# Mutating a minibinder against a Deinococcus HTH cro/C1-type protein

The starting design is an 83-residue minibinder set against an HTH cro/C1-type domain-containing protein from Deinococcus; the target sequence may be a single domain of that protein. Every structure and binding effect described here is computed, and none is measured.

Target sequence: MADNRVKEARETRGLTQPELHVAADIPLSTLQKIEQKRHSPTLDNALGIAEALGEPVERLFVRTSSRTRLKGQKALQEVPST

Starting design: SHYYLYMEFDPSDADAKKIIVLGEKVKANPNDPALIAEFKQLMKEVHAKLFADDPDAVAEFNKMMDRMSRRKVKALIDYLLPQ

Structure prediction before any mutation:
């Protein structure tokens, strides 16, 4: 699952993709694919983006499972509707 | 074999409980480098048990945990643990 709010959050803060990829310490091409919703982020990439934007991970990357899920659990739920 | 935000890390109930308990200790004392190091070590140990047949994945995860800044560790704990 690749849906996320990274582009919206970045634009709200007035950052360009080149600025964010440096601040988040991720490759520019990786950031572009994440914003295009083509790739799910790795954990490290998601944490870096969240810290660079000052946003919680769960606000940027739609949570698809219960709060009790730890990393690596496969029991993903449907993407929540509004 | 990278560790993805939404992907496979399915620890035993006992190991999950250890992660939650230690993560809560880190949240309560976020400037304690020994607690952060302990949390990183626990994560590496649990991951290594799950991925023992894939030494490149174990090495990659260990490297990620070792390099992870205090800020990223706190963000990880907030993501993993009940709020």
């Amino acid at each position: 699952m690749a849906d996320n709010r990274v582009k919206e959050a970045r634009e709200t803060r007035g950052l360009t993709q080149p600025e964010l990829h440096v601040a988040a310490d991720i490759p520019l091409s990786t950031l572009q694919k994440i914003e295009q919703k083509r790739h799910s982020p790795t954990l490290d990439n998601a944490l870096g983006i969240a810290e660079a934007l000052g946003e919680p991970v769960e606000r940027l990357f739609v949570r698809t499972s219960s709060r009790t899920r730890l990393k690596g659990q496969k029991a993903l739920q449907e993407v929540p509707s509004t | 074999s990278h560790y993805y935000l939404y992907m496979e890390f399915d620890p035993s109930d006992a190991d999950a409980k250890k992660i939650i308990v230690l993560g809560e200790k880190v949240k309560a004392n976020p400037n304690d480098p020994a607690l952060i190091a302990e949390f990183k070590q626990l994560m590496k140990e649990v991951h290594a048990k799950l991925f023992a047949d894939d030494p490149d994945a174990v090495a990659e995860f260990n490297k990620m945990m070792d390099r992870m800044s205090r800020r990223k560790v706190k963000a990880l704990i907030d993501y993993l643990l009940p709020q």

The binder's N-terminal loop runs along the target, with Y3 and L5 forming backbone hydrogen bonds to target L43 and P41. The L5 side chain rests among target P41, L43, A46, V57 and F61. In binder helix 4, L76 covers target L43 and L47, while R71 and K72 form salt bridges with target E51 and D44. Binder P11, A16, I19 and L80 gather around L70 in a target loop.

Each round mutates the parent sequence, meaning the best design so far, and is compared with it. Mutated positions always belong to the binder.

## Round 1: R71->T

R71, in helix 4, lies against target E51 and forms a salt bridge with it. Replacing it with threonine is predicted to destabilize the complex, and the parent sequence is kept.

The variant cannot be placed reliably on the target. Threonine is short and uncharged, so loss of the ion pair is a likely cause.

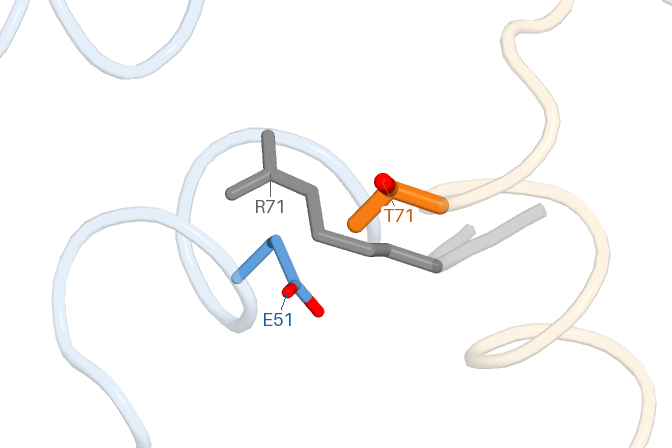
R71->T is shown with target E51, with the old side chain in gray, the new one in orange and the target in blue. Here and below, any dashes link polar atoms that lie close in one sampled model; some don't hold up in repeat predictions, and the text doesn't count them.

## Round 2: E8->H and Y79->E

Loop residue E8 has no persistent target contact. Y79, in helix 4, lies against target V57 and R63 and makes a backbone hydrogen bond to R63. Mutating both gives a large predicted loss, so neither change is retained.

No dependable binding geometry emerges. Trading an aromatic ring for a carboxylate beside a valine could remove useful nonpolar contact, although the histidine may also contribute.

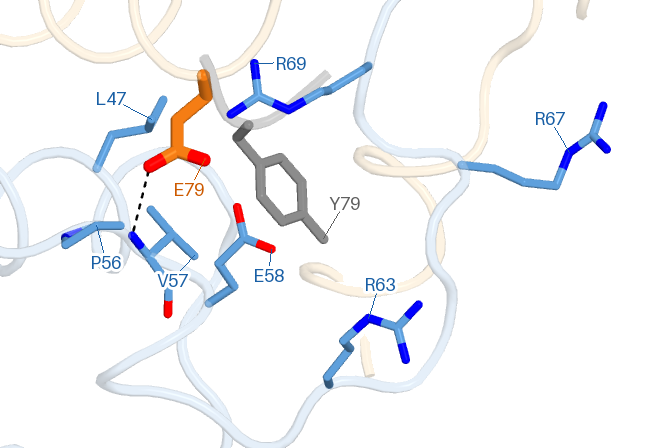
Y79->E is shown with target residues including V57, E58 and R63.

## Round 3: L76->M

L76, in helix 4, covers target L43 and L47. With methionine here, computed binding is essentially unchanged, and the parent sequence stands.

M76 reaches the same leucines, but the binder shifts. Binder R67 gains a salt bridge to target D44, M68 moves from target L47 to D44, and R71 hydrogen-bonds to the backbone of target A23. Binder Y3 loses its hold on target L43, including the backbone hydrogen bond. The site appears to accept a flexible hydrophobic side chain, with gains and losses roughly cancelling.

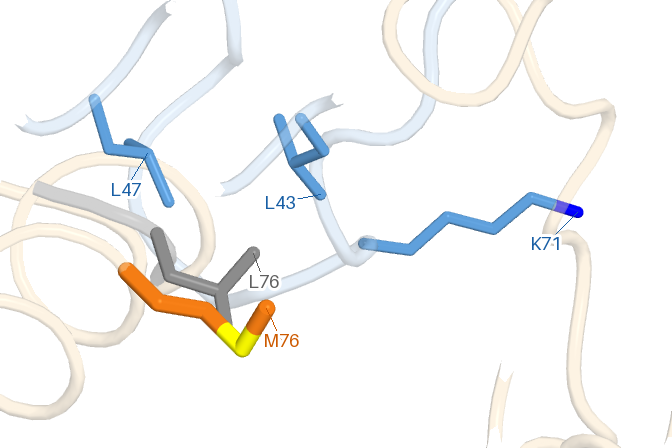
L76->M is shown with target L43, L47 and K71.

## Round 4: F9->Y and K72->D

Loop residue F9 grazes target L70, while K72 in helix 4 pairs with target D44 and lies across L47. Predicted affinity decreases sharply with the two mutations, and both are dropped.

The binder's position becomes uncertain. An aspartate facing target D44 would turn attraction into repulsion, a plausible explanation, but the effect of the added tyrosine hydroxyl cannot be separated from it.

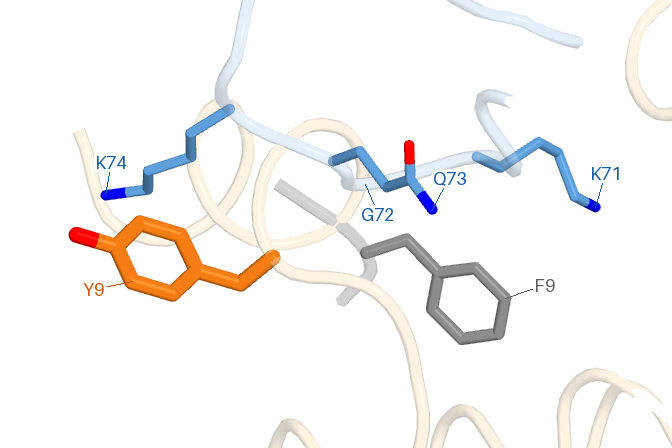
F9->Y is shown with target K71, G72, Q73 and K74, with the variant laid onto the earlier design's pose.

## Round 5: L80->Y

L80, in helix 4, is part of the nonpolar group around target L70. The tyrosine variant is far inferior by the score and is discarded.

It yields no trustworthy pose. A larger, rigid ring with a polar tip may fit poorly in the space that leucine occupies.

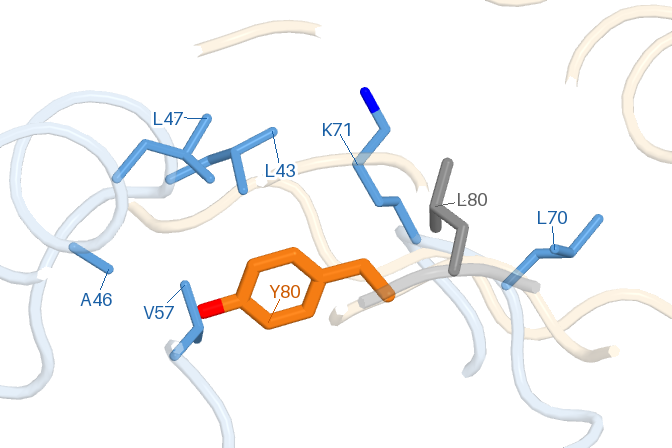
L80->Y is shown with target residues including L43, V57 and L70, with the variant laid onto the earlier design's pose.

## Round 6: D10->W

D10 sits in a loop and makes only slight contact with target K71. Computed binding goes down with tryptophan, leaving the parent sequence in place.

The complex is not modelled with confidence. Such a slight original contact explains little, though aspartate may support the loop's shape or complement the nearby lysine.

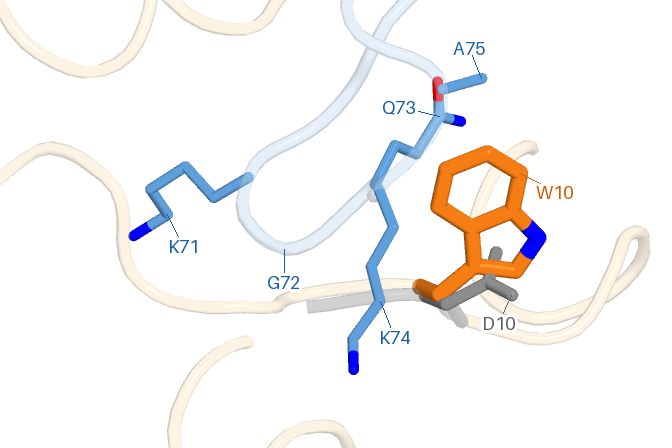
D10->W is shown with target K71 through A75, with the variant laid onto the earlier design's pose.

## Round 7: M7->D

M7, in the N-terminal loop, has no lasting contact with the target. Aspartate gives a predicted gain, and this variant becomes the parent sequence.

D7 just reaches target R67, and binder Q83 gains contact with target R69. A negative charge may suit this arginine-rich target loop, but no salt bridge appears at D7, so the explanation is tentative.

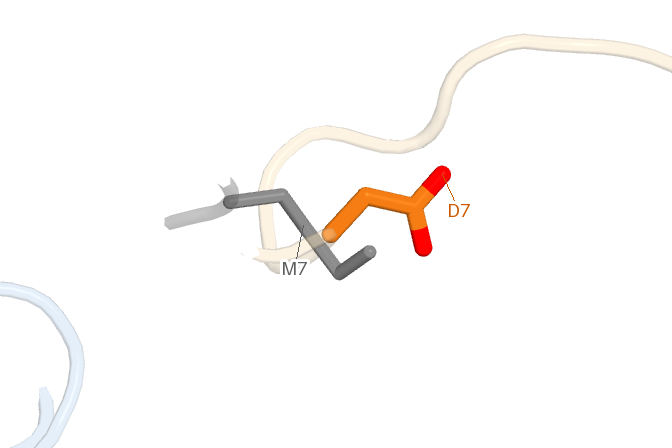
M7->D is shown alone, as no target residue is close enough to be drawn.

## Round 8: D7->F

The newly installed D7 lightly contacts target R67. Phenylalanine in its place lowers predicted affinity, so aspartate stays.

F7 lies against target L43. Binder Y79 also gains contact with that leucine, and Y6 with target R63, while Y3 loses contact with target L43 and Q83 with target R69. The ring seems to rearrange the interface, and its nonpolar contact apparently does not make up for the lost contacts and charge.

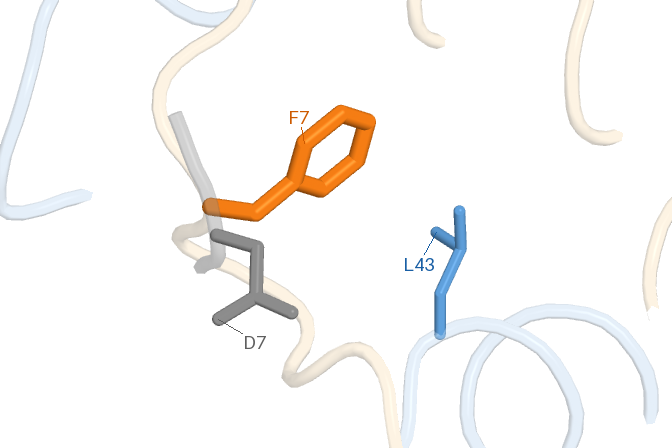
D7->F is shown with target L43.

## Round 9: P11->Y

Loop residue P11 rests against target L70. The tyrosine variant is inferior by the score and is not carried forward.

Y11 still meets target L70, and binder Y79 gains contact with target L43. However, binder H2 loses contact with target T42, and Y3 and L5 with target L43. Proline's rigidity may help position the preceding segment along the target.

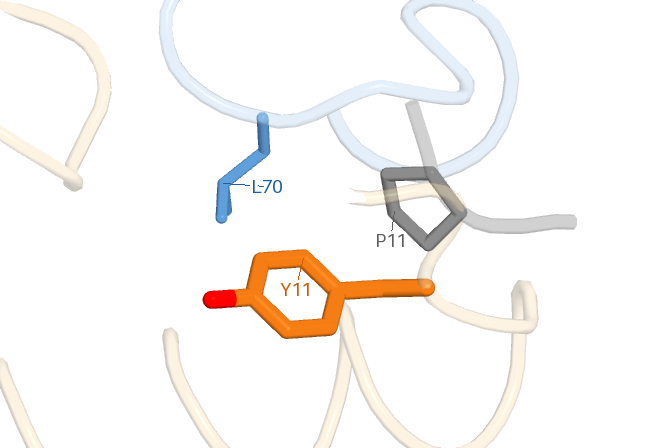
P11->Y is shown with target L70.

## Round 10: V21->I and K72->H

V21, in helix 1, makes no regular target contact, whereas K72 bridges to target D44 and covers L47. Together the mutations are predicted to destabilize the complex severely, and the parent sequence is unchanged.

No reliable pose is obtained. Histidine is shorter than lysine and mostly neutral, so it probably cannot maintain the salt bridge. This agrees with round 4, although neither round changes K72 alone.

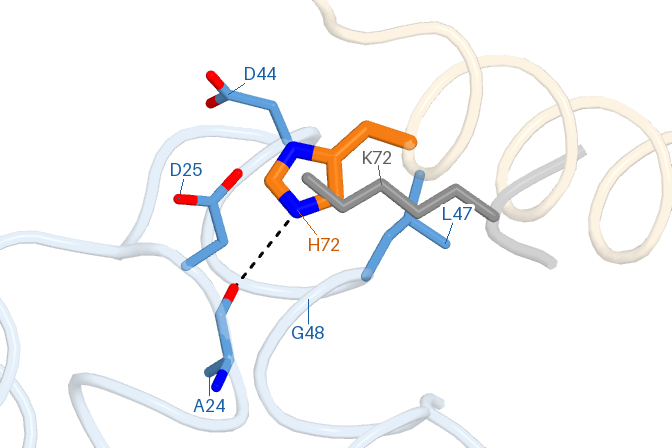
K72->H is shown with target residues including D44, L47 and G48.

## Round 11: D10->P

D10, at the fringe of target K71, is now changed to proline. The result is a large predicted loss, and the mutation is set aside.

The binder again has no well-defined placement. Both proline and tryptophan remove a small, charged side chain that may stabilize the loop; proline also restricts the backbone, which could explain its greater cost.

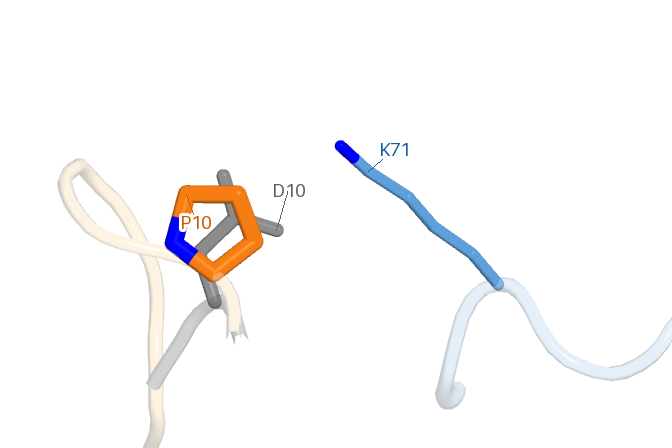
D10->P is shown with target K71, with the variant laid onto the earlier design's pose.

## Round 12: Y6->D and D78->E

In the parent sequence, loop residue Y6 contacts target M1 and V62 and hydrogen-bonds to the V62 backbone. D78, in helix 4, skims target R69. Predicted affinity increases with the pair, and both enter the parent sequence.

D6 lightly contacts target S40, T64 and R67, E78 remains at the edge of target R69, and binder P82 loses contact with target G72. These contacts do not account well for the gain. Extra negative charge near the target's arginines may help, but neither mutation can be credited alone.

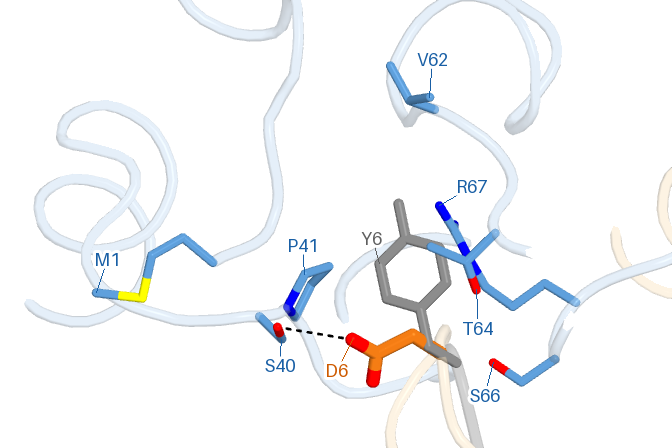
Y6->D is shown with target residues including M1, S40, V62, T64 and R67.

## Round 13: L5->I and R71->Y

L5 hydrogen-bonds through its backbone to target P41 and nestles among P41, L43, A46, V57 and F61. R71 forms the salt bridge with target E51. Computed binding goes down when both are replaced, and neither mutation is kept.

I5 preserves the hydrogen bond and most neighbors but loses target L43. Y71 still lies against target E51, without the ion pair. The missing charge fits round 1, though isoleucine's different branching may share responsibility.

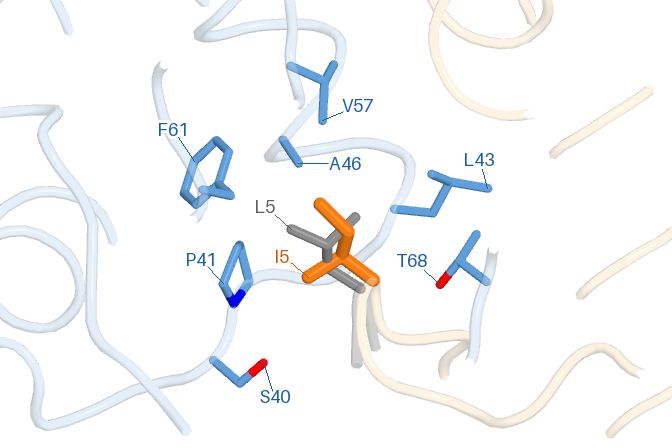
L5->I is shown with target residues including P41, L43, A46, V57 and F61.

## Round 14: A16->R

A16, in helix 1, makes only marginal contact with target L70 in the current parent sequence. Arginine is predicted to destabilize the complex strongly and is rejected.

The variant has no convincing docked position. A long cationic side chain would probably crowd the group around target L70 and approach the like charges of target R69 and K71.

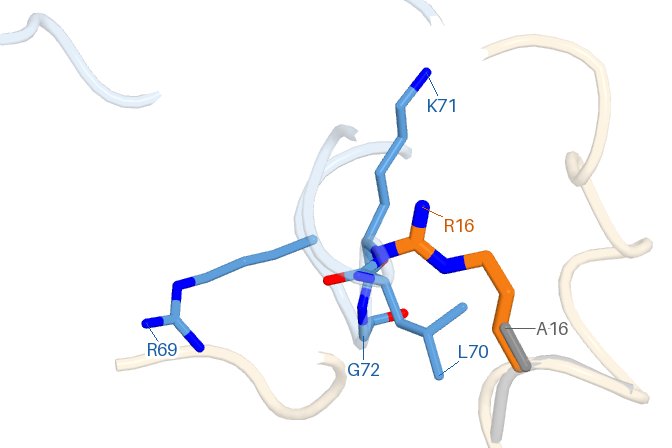
A16->R is shown with target R69, L70, K71 and G72, with the variant laid onto the earlier design's pose.

## Round 15: I20->L and L81->R

I20, in helix 1, contacts target L70, and loop residue L81 makes a backbone hydrogen bond to target R69. The double mutation produces a predicted loss, so the parent sequence holds.

L20 reaches target L70 and L76, and R81 keeps the hydrogen bond. Binder P82 regains target G72, while M64 loses target D44. The contacts offer no clear cause; positive charge near target R69 is one possibility.

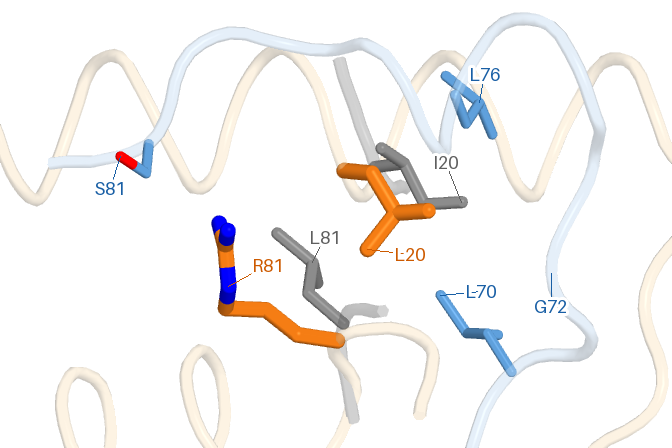
I20->L and L81->R are shown with target L70, G72, L76 and S81.

## Round 16: D7->L

D7, on the margin of target R67, is changed to leucine. This variant is far inferior by the score, and aspartate is retained.

Its pose is unresolved. Methionine, phenylalanine and leucine all fare worse than aspartate here, suggesting a preference for a small acidic residue over a hydrophobic one. Why leucine costs so much is unclear.

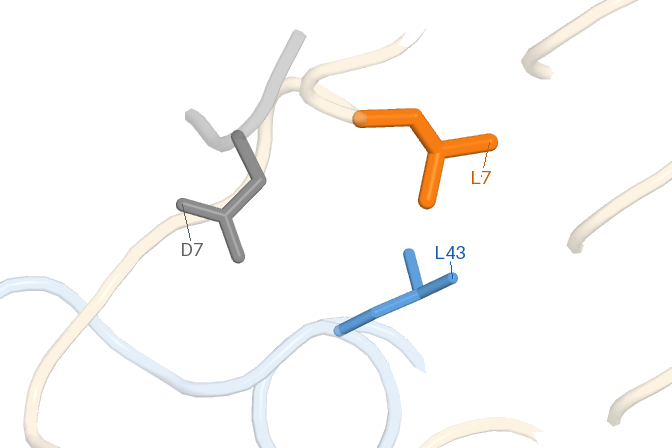
D7->L is shown with target L43, with the variant laid onto the earlier design's pose.

## Round 17: A75->V

A75, in helix 4, only brushes target L47. Valine is predicted to stabilize the complex and joins the parent sequence.

V75 sits against target L47 and E51. Its extra methyl groups probably fill space that alanine leaves open, extending the nonpolar surface beside the salt bridge from binder R71.

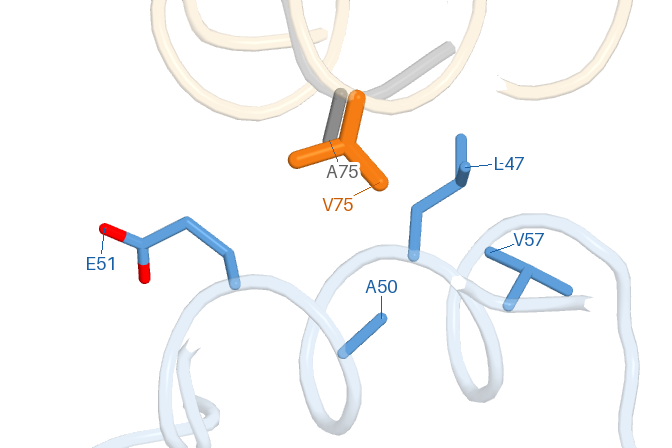
A75->V is shown with target L47, A50, E51 and V57.

## The final design

The best design is the round 17 variant, which carries Y6->D, M7->D, A75->V and D78->E. It is far superior to the starting design by the score, and its interface is predicted with confidence.

Final sequence: SHYYLDDEFDPSDADAKKIIVLGEKVKANPNDPALIAEFKQLMKEVHAKLFADDPDAVAEFNKMMDRMSRRKVKVLIEYLLPQ

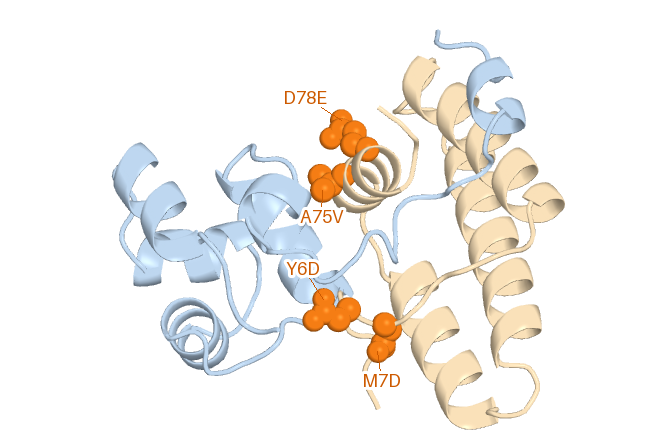
The final complex is shown with the target in pale blue, the binder in pale orange and the side chains that differ from the start as orange spheres.

## What the predictions favor

Against the target's helical surface, the predictions favor hydrophobic side chains of moderate size: L5 beside target A46, V57 and F61, V75 against target L47, and leucine or methionine at binder position 76 over target L43 and L47. Binder Y79 adds aromatic contact with target V57 and R63. Backbone hydrogen bonds secure Y3 and L5 to target L43 and P41, and Y79, L80 and L81 to the target loop at R69 and L70.

Target L70 is enclosed by binder F9, P11, A16, I19, I20 and L80. The predictions disfavor tyrosine at binder positions 11 and 80 and arginine at 16, suggesting little room for added bulk.

The favored charges complement the target. Long basic side chains at binder 71 and 72 pair with target E51 and D44, although the evidence for K72 comes only from double mutations. Aspartate is preferred at binder 7 and 10, near the target's basic loop, and D6 and E78 are favored as a pair. The changes to avoid are those that remove the salt bridges, crowd target L70, or replace binder D7 or D10 with nonpolar residues.